Sequence changes in a nanobody designed against avian acyl carrier protein

The target was acyl carrier protein from birds (Aves).

Target sequence: GTARITARITARYSPDHSPVPPGPARITAQYSPVQPGSQPSTLPPLTLADIKERVLYVLKLYDKIDPEKLTAESHFMKDLGLDSLDQVEIIMAMEDEFGFEIPDGDAEKLMCPQEIVDYIADKKDIYE

Starting nanobody, numbered sequentially along the chain: DVQLQESGGGSVQAGGSLTLSCTASGLTSTNIIMGWYRQAPGKERELIATILSGGTTLYKDSVQGRFIITRDNTGDNTKSTVTLQMNRLKPEDTAVYYCNTYIRGSGVSTWGQGTRVTVSS

The two are predicted to dock like this:
């Protein structure tokens, strides 16, 4: 069942002429996926700091974000130069990272990393 | 597994029109985002048009007003088709165009094989 979660890190080849889809205009993440069946009761509680670290990590991998300009408060459009389509791709990457849907009406309001952190924390009932 | 079938590419003179089509099959959910990306020679792949699970469409500024994405979900919940009507094509639109399907909740993303579009001046 949870092998899907462990495989959600996308495999990569050279973006030129590769048999997998080329081009990582989407955020592509390399991370250790949750190991199903082995960790659910023994994992440390997810914290606000953990969520923030993961959100910023995912964003640092986004091709169009200059990591030197990225802070939790950097506005996607005003500070990072992104557009509404980039914001959609970021939301898709966050859904994939955290394993739940962010409905369109909520997603359209998330314009900086801290807002994403706060939203995820609220939905997962995390206040620390 | 989700399978994508793309069609509609080719060569056209500047000012012309083309329609790209992408049919996703094997869908496990109707809660999906579908979109078109393109990759011009020597450039990064970019998302240019998307239709969100609720039906809202969004476009890159460079194609706004010229390209139209539409989606037709059949009564068969395992299939969905999107089209990209490309009008008033410019040589700058020359690229390989990729369909993408993303299943909300599960995070499954599937890419098409790519469809070449060439616009001659």

All binding outcomes were computed from the interfaces of predicted structures, and nothing was measured.

The first candidate, I33V, was predicted to bind far more weakly than the starting design. In CDR1, I33 only grazed target M92, and the valine variant could not be placed reliably on the target. Valine is one carbon shorter, but so marginal a contact did not explain so large a loss.

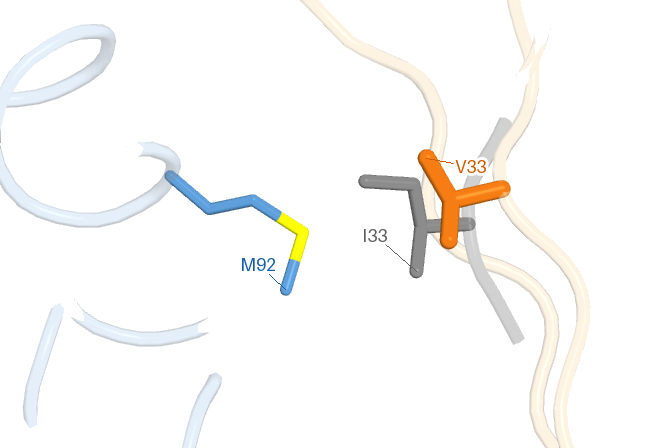
I33V beside target M92, with the old side chain in gray, the new one in orange and target residues in blue. Each close-up shows one of several predicted models, with close polar atoms joined by dashes; the discussion ignores those that don't recur across predictions.

S53L/Y102F was predicted to be deleterious. Y102 in CDR3 had rested against target M92 and E95, hydrogen bonding to E95 and the M92 backbone, while S53 in CDR2 lightly touched target D104. The candidate had no dependable binding mode. Loss of the tyrosine hydroxyl may have contributed, but its effect could not be separated from that of the leucine.

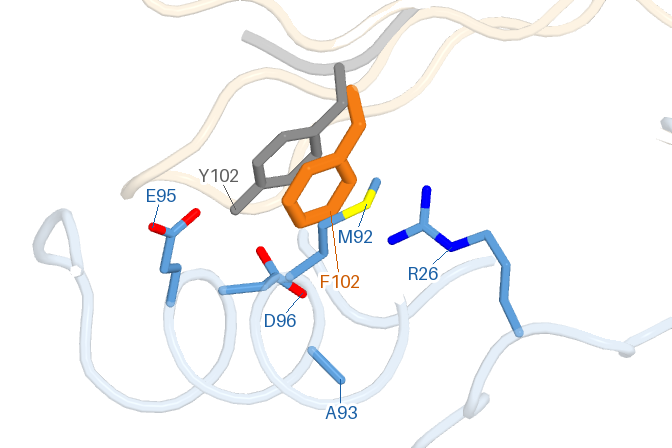
Y102F laid onto the earlier pose, with target R26, M92, E95 and D96.

R104M was predicted to destabilize the complex greatly. This CDR3 arginine had formed salt bridges with target E95 and D104, lain against E101 and hydrogen bonded to the I102 backbone. The variant's placement was uncertain, but methionine offers length without charge or hydrogen bond donors, which probably suited this acidic patch poorly.

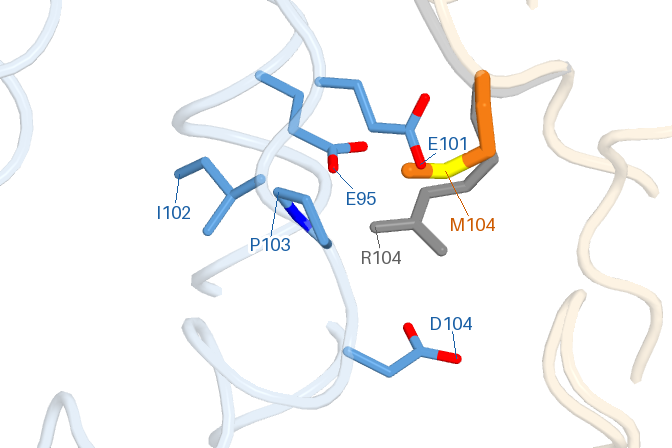
R104M laid onto the earlier pose, with target E95, E101, I102 and D104.

Much weaker binding was also predicted for L58F/Y102F, which gave no reliable pose. L58 in CDR2 had made a nonpolar contact with target L85. A rigid ring may have fitted there less well, compounding the loss of the hydrogen bonds from binder Y102, although neither change was tested alone.

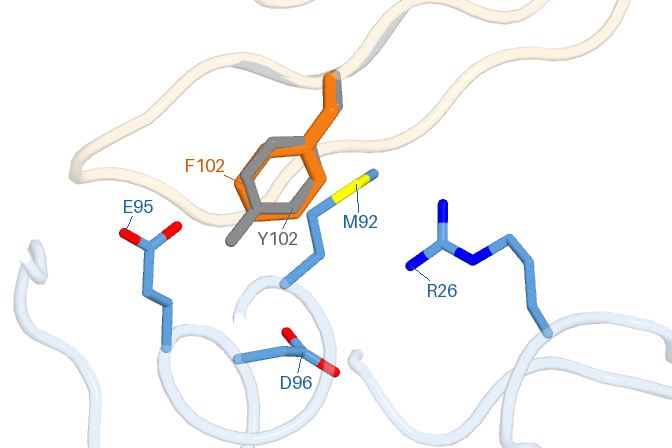
Y102F from L58F/Y102F, laid onto the earlier pose near target R26, M92, E95 and D96.

Y59F/Y102S was predicted to bind more weakly. Binder Y59 had only brushed target L85, whereas serine at 102 removed the ring that had covered target M92 and E95. Shorter reach was a plausible cause, but the changes came together and the new contacts were uncertain. The starting design remained the current lead.

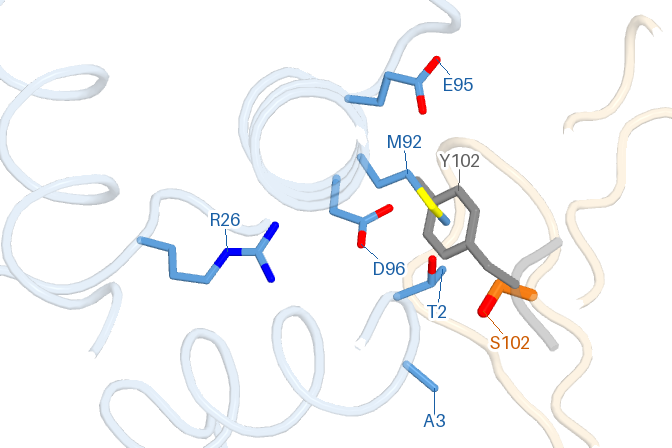
Y102S with nearby target residues, including M92, E95 and D96.

S53T/Y102K was predicted to bind more tightly and became the current lead. Binder K102 gave up the tyrosine's hydrogen bonds, kept contact with target M92 and formed a salt bridge with target D96. The pose shifted, and binder R104 settled against target E95. T53, like the serine before it, scarcely touched target D104. Lysine seemed suited to a nonpolar residue bordered by acids, since it combines a hydrocarbon stem with a positive tip, but the gain belonged to the pair.

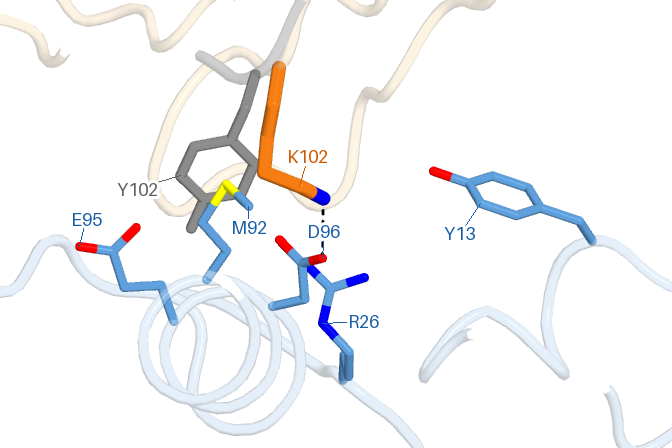
Y102K with target Y13, R26, M92, E95 and D96.

Added to this lead, N31Y/T53E was predicted to destabilize the complex. In a shifted pose, Y31 in CDR1 still lay against target E101 but lacked the asparagine's hydrogen bond to it. Binder E53 brought a negative charge close to target D104. The missing bond, charge repulsion or both could have accounted for the loss.

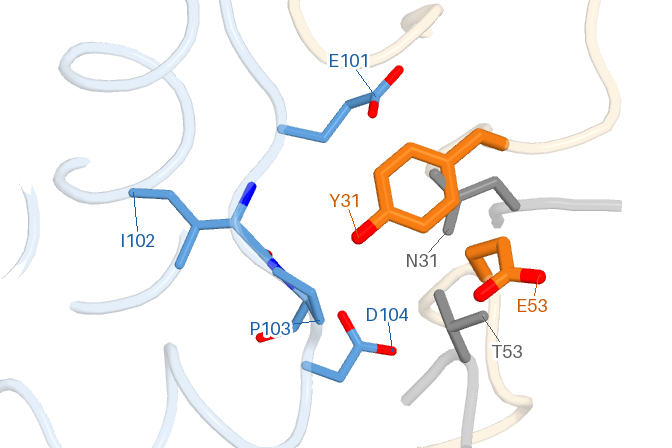
N31Y/T53E with target E101, I102, P103 and D104.

Y59R/S109D was predicted to be strongly deleterious, and no convincing complex emerged. Binder Y59 had made only slight contact with target L85, and S109 in CDR3 had no consistent partner. The contacts therefore left this result unexplained.

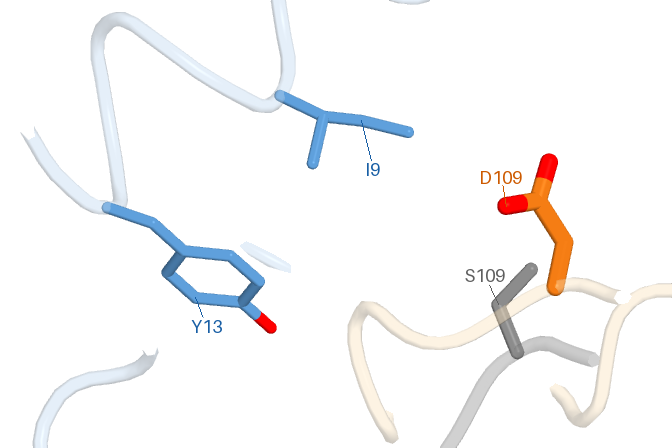
S109D with target I9 and Y13.

G54N/G107R was predicted to stabilize the complex, and both changes were carried forward. N54 in CDR2 kept the backbone hydrogen bond to target D104 and added packing against that residue. In CDR3, where glycine had hardly reached target D96, R107 lay against it and hydrogen bonded to its backbone. The pose moved, and binder R104 lost its packing against target E95. The two new side chains apparently more than compensated, although their separate shares were unknown.

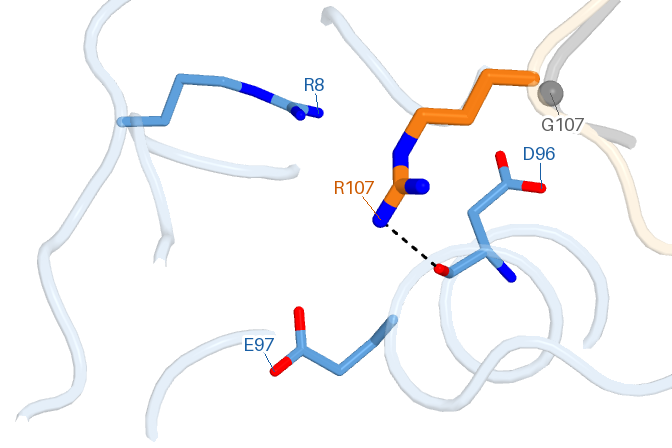
G107R near target R8, D96 and E97, with the old binder laid onto the new pose.

N54L was predicted to bind more weakly than the new lead. The backbone hydrogen bond to target D104 survived a shift in pose, but the packing against D104 did not. Because leucine is similar in size to asparagine, this suggested that a polar amide was the better neighbor for the carboxylate.

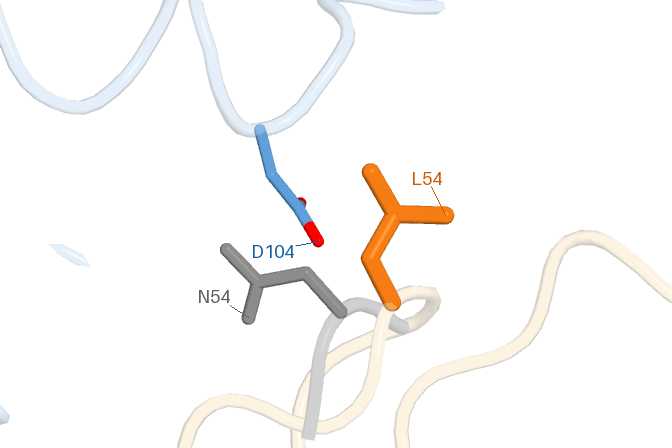
N54L beside target D104.

For T53H/R107D, the prediction was a large loss of binding. Binder H53 retained the backbone hydrogen bond that T53 made to target D104 in the current lead. Binder D107, however, lost the arginine's hydrogen bond and barely met target D96 in the altered pose. A short, acidic side chain facing another acid was the likelier cause, though a cost from histidine could not be excluded.

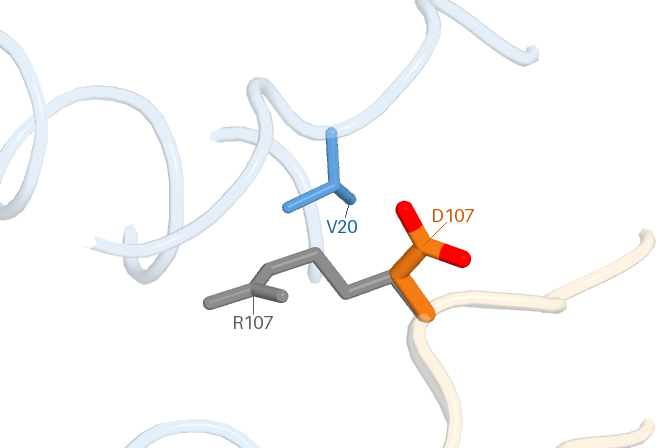
R107D and target V20, with the old binder laid onto the new pose.

R104T was predicted to bind far more weakly and could not be positioned with confidence. In the current lead, the arginine still bridged target E95 and D104 and bonded to the I102 backbone. Together with R104M, this suggested that neither a long nonpolar chain nor a small polar one could replace its charge and reach.

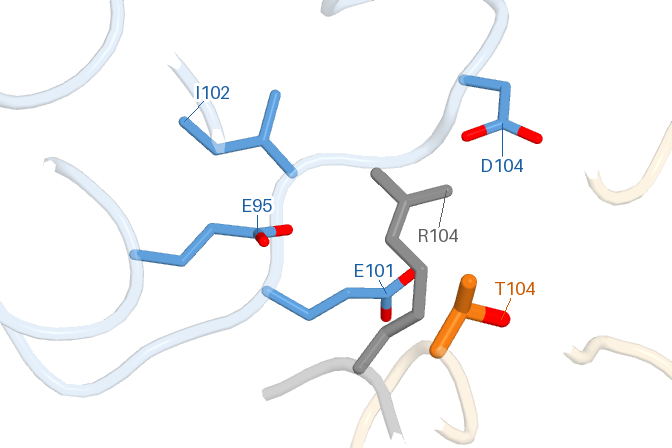
R104T with target E95, E101, I102 and D104.

N31A/G105Q was predicted to destabilize the complex severely, leaving no trustworthy pose. Alanine removed the group with which binder N31 had hydrogen bonded to target E101. Binder G105 had only skimmed that glutamate, but glycine permits backbone shapes that glutamine disfavors, so CDR3 may also have been disturbed. Either change could have been responsible.

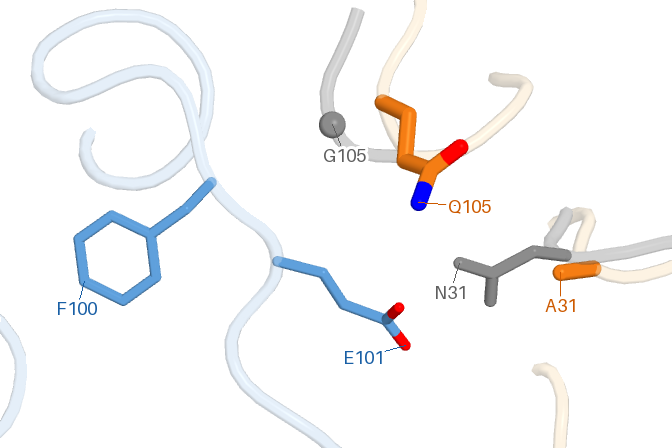
N31A/G105Q laid onto the earlier pose, with target F100 and E101.

N31S was predicted to be beneficial and was kept in the current lead. Serine preserved the hydrogen bond to target E101 as the pose adjusted, unlike the tyrosine tried earlier. A smaller donor may have fitted more easily, but the contacts themselves did not explain the gain.

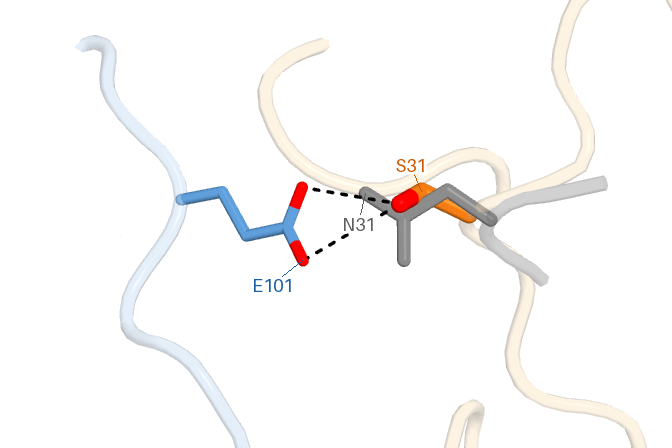
N31S beside target E101.

N54D/S106R was predicted to be highly deleterious, and its binding mode was unresolved. Binder N54 had rested against target D104, so an aspartate there probably introduced repulsion. Binder S106 had only a glancing contact with target D96, and a bulky arginine might have crowded the loop despite its complementary charge. The two effects were not separated.

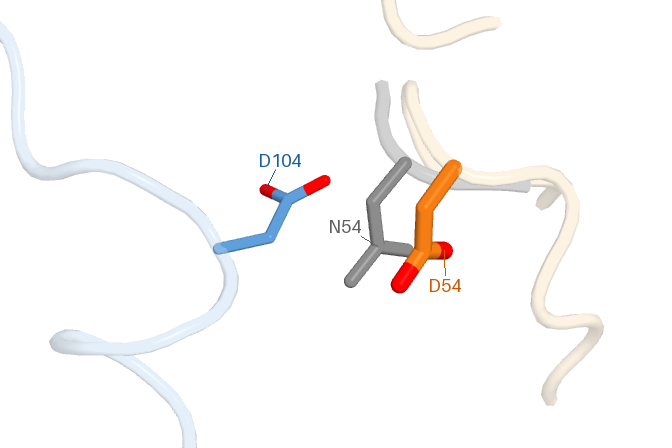
N54D beside target D104.

The best design overall carried N31S/S53T/G54N/Y102K/G107R. It was predicted to bind far more tightly than the starting nanobody, and its interface was modelled with confidence.

Final sequence: DVQLQESGGGSVQAGGSLTLSCTASGLTSTSIIMGWYRQAPGKERELIATILTNGTTLYKDSVQGRFIITRDNTGDNTKSTVTLQMNRLKPEDTAVYYCNTKIRGSRVSTWGQGTRVTVSS

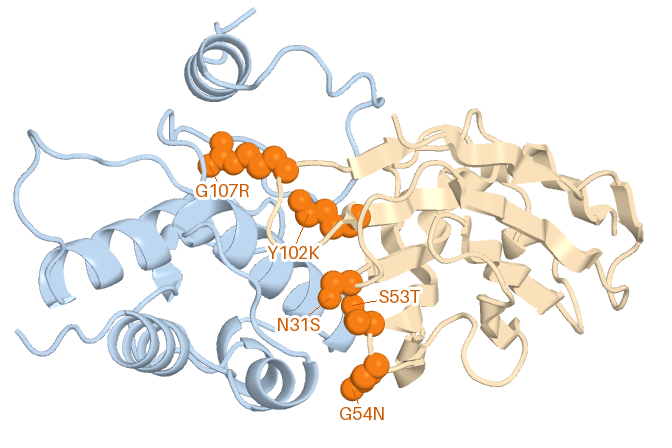
The final complex, with the target in pale blue, the binder in pale orange and the side chains that differ from the start as orange spheres.

Overall, the predictions favored long, positively charged CDR3 side chains against the target's acidic surface. Binder R104 paired with target E95 and D104, and both single replacements were very costly. Binder K102 spanned target M92 and D96, while binder R107 reached the D96 backbone, although each arrived with a second change. Elsewhere, compact, neutral polar residues were preferred: serine at binder position 31 to hydrogen bond with target E101, and threonine and asparagine at 53 and 54, whose backbones bonded to target D104.

The favored design also kept a nonpolar patch, with binder I33 on target M92, binder L47 and T50 on target L85, binder L52 on target V88 and binder L58 on target S84. In the framework, Y37 hydrogen bonded to target E89 and K60 formed a salt bridge with target D83. Most of these supporting positions were never varied. The predictions argued against shortening binder I33, replacing R104 or putting leucine at 54. Less directly, the paired changes argued against acidic residues at binder positions 53, 54 and 107, and against giving up the hydrogen bond at 31.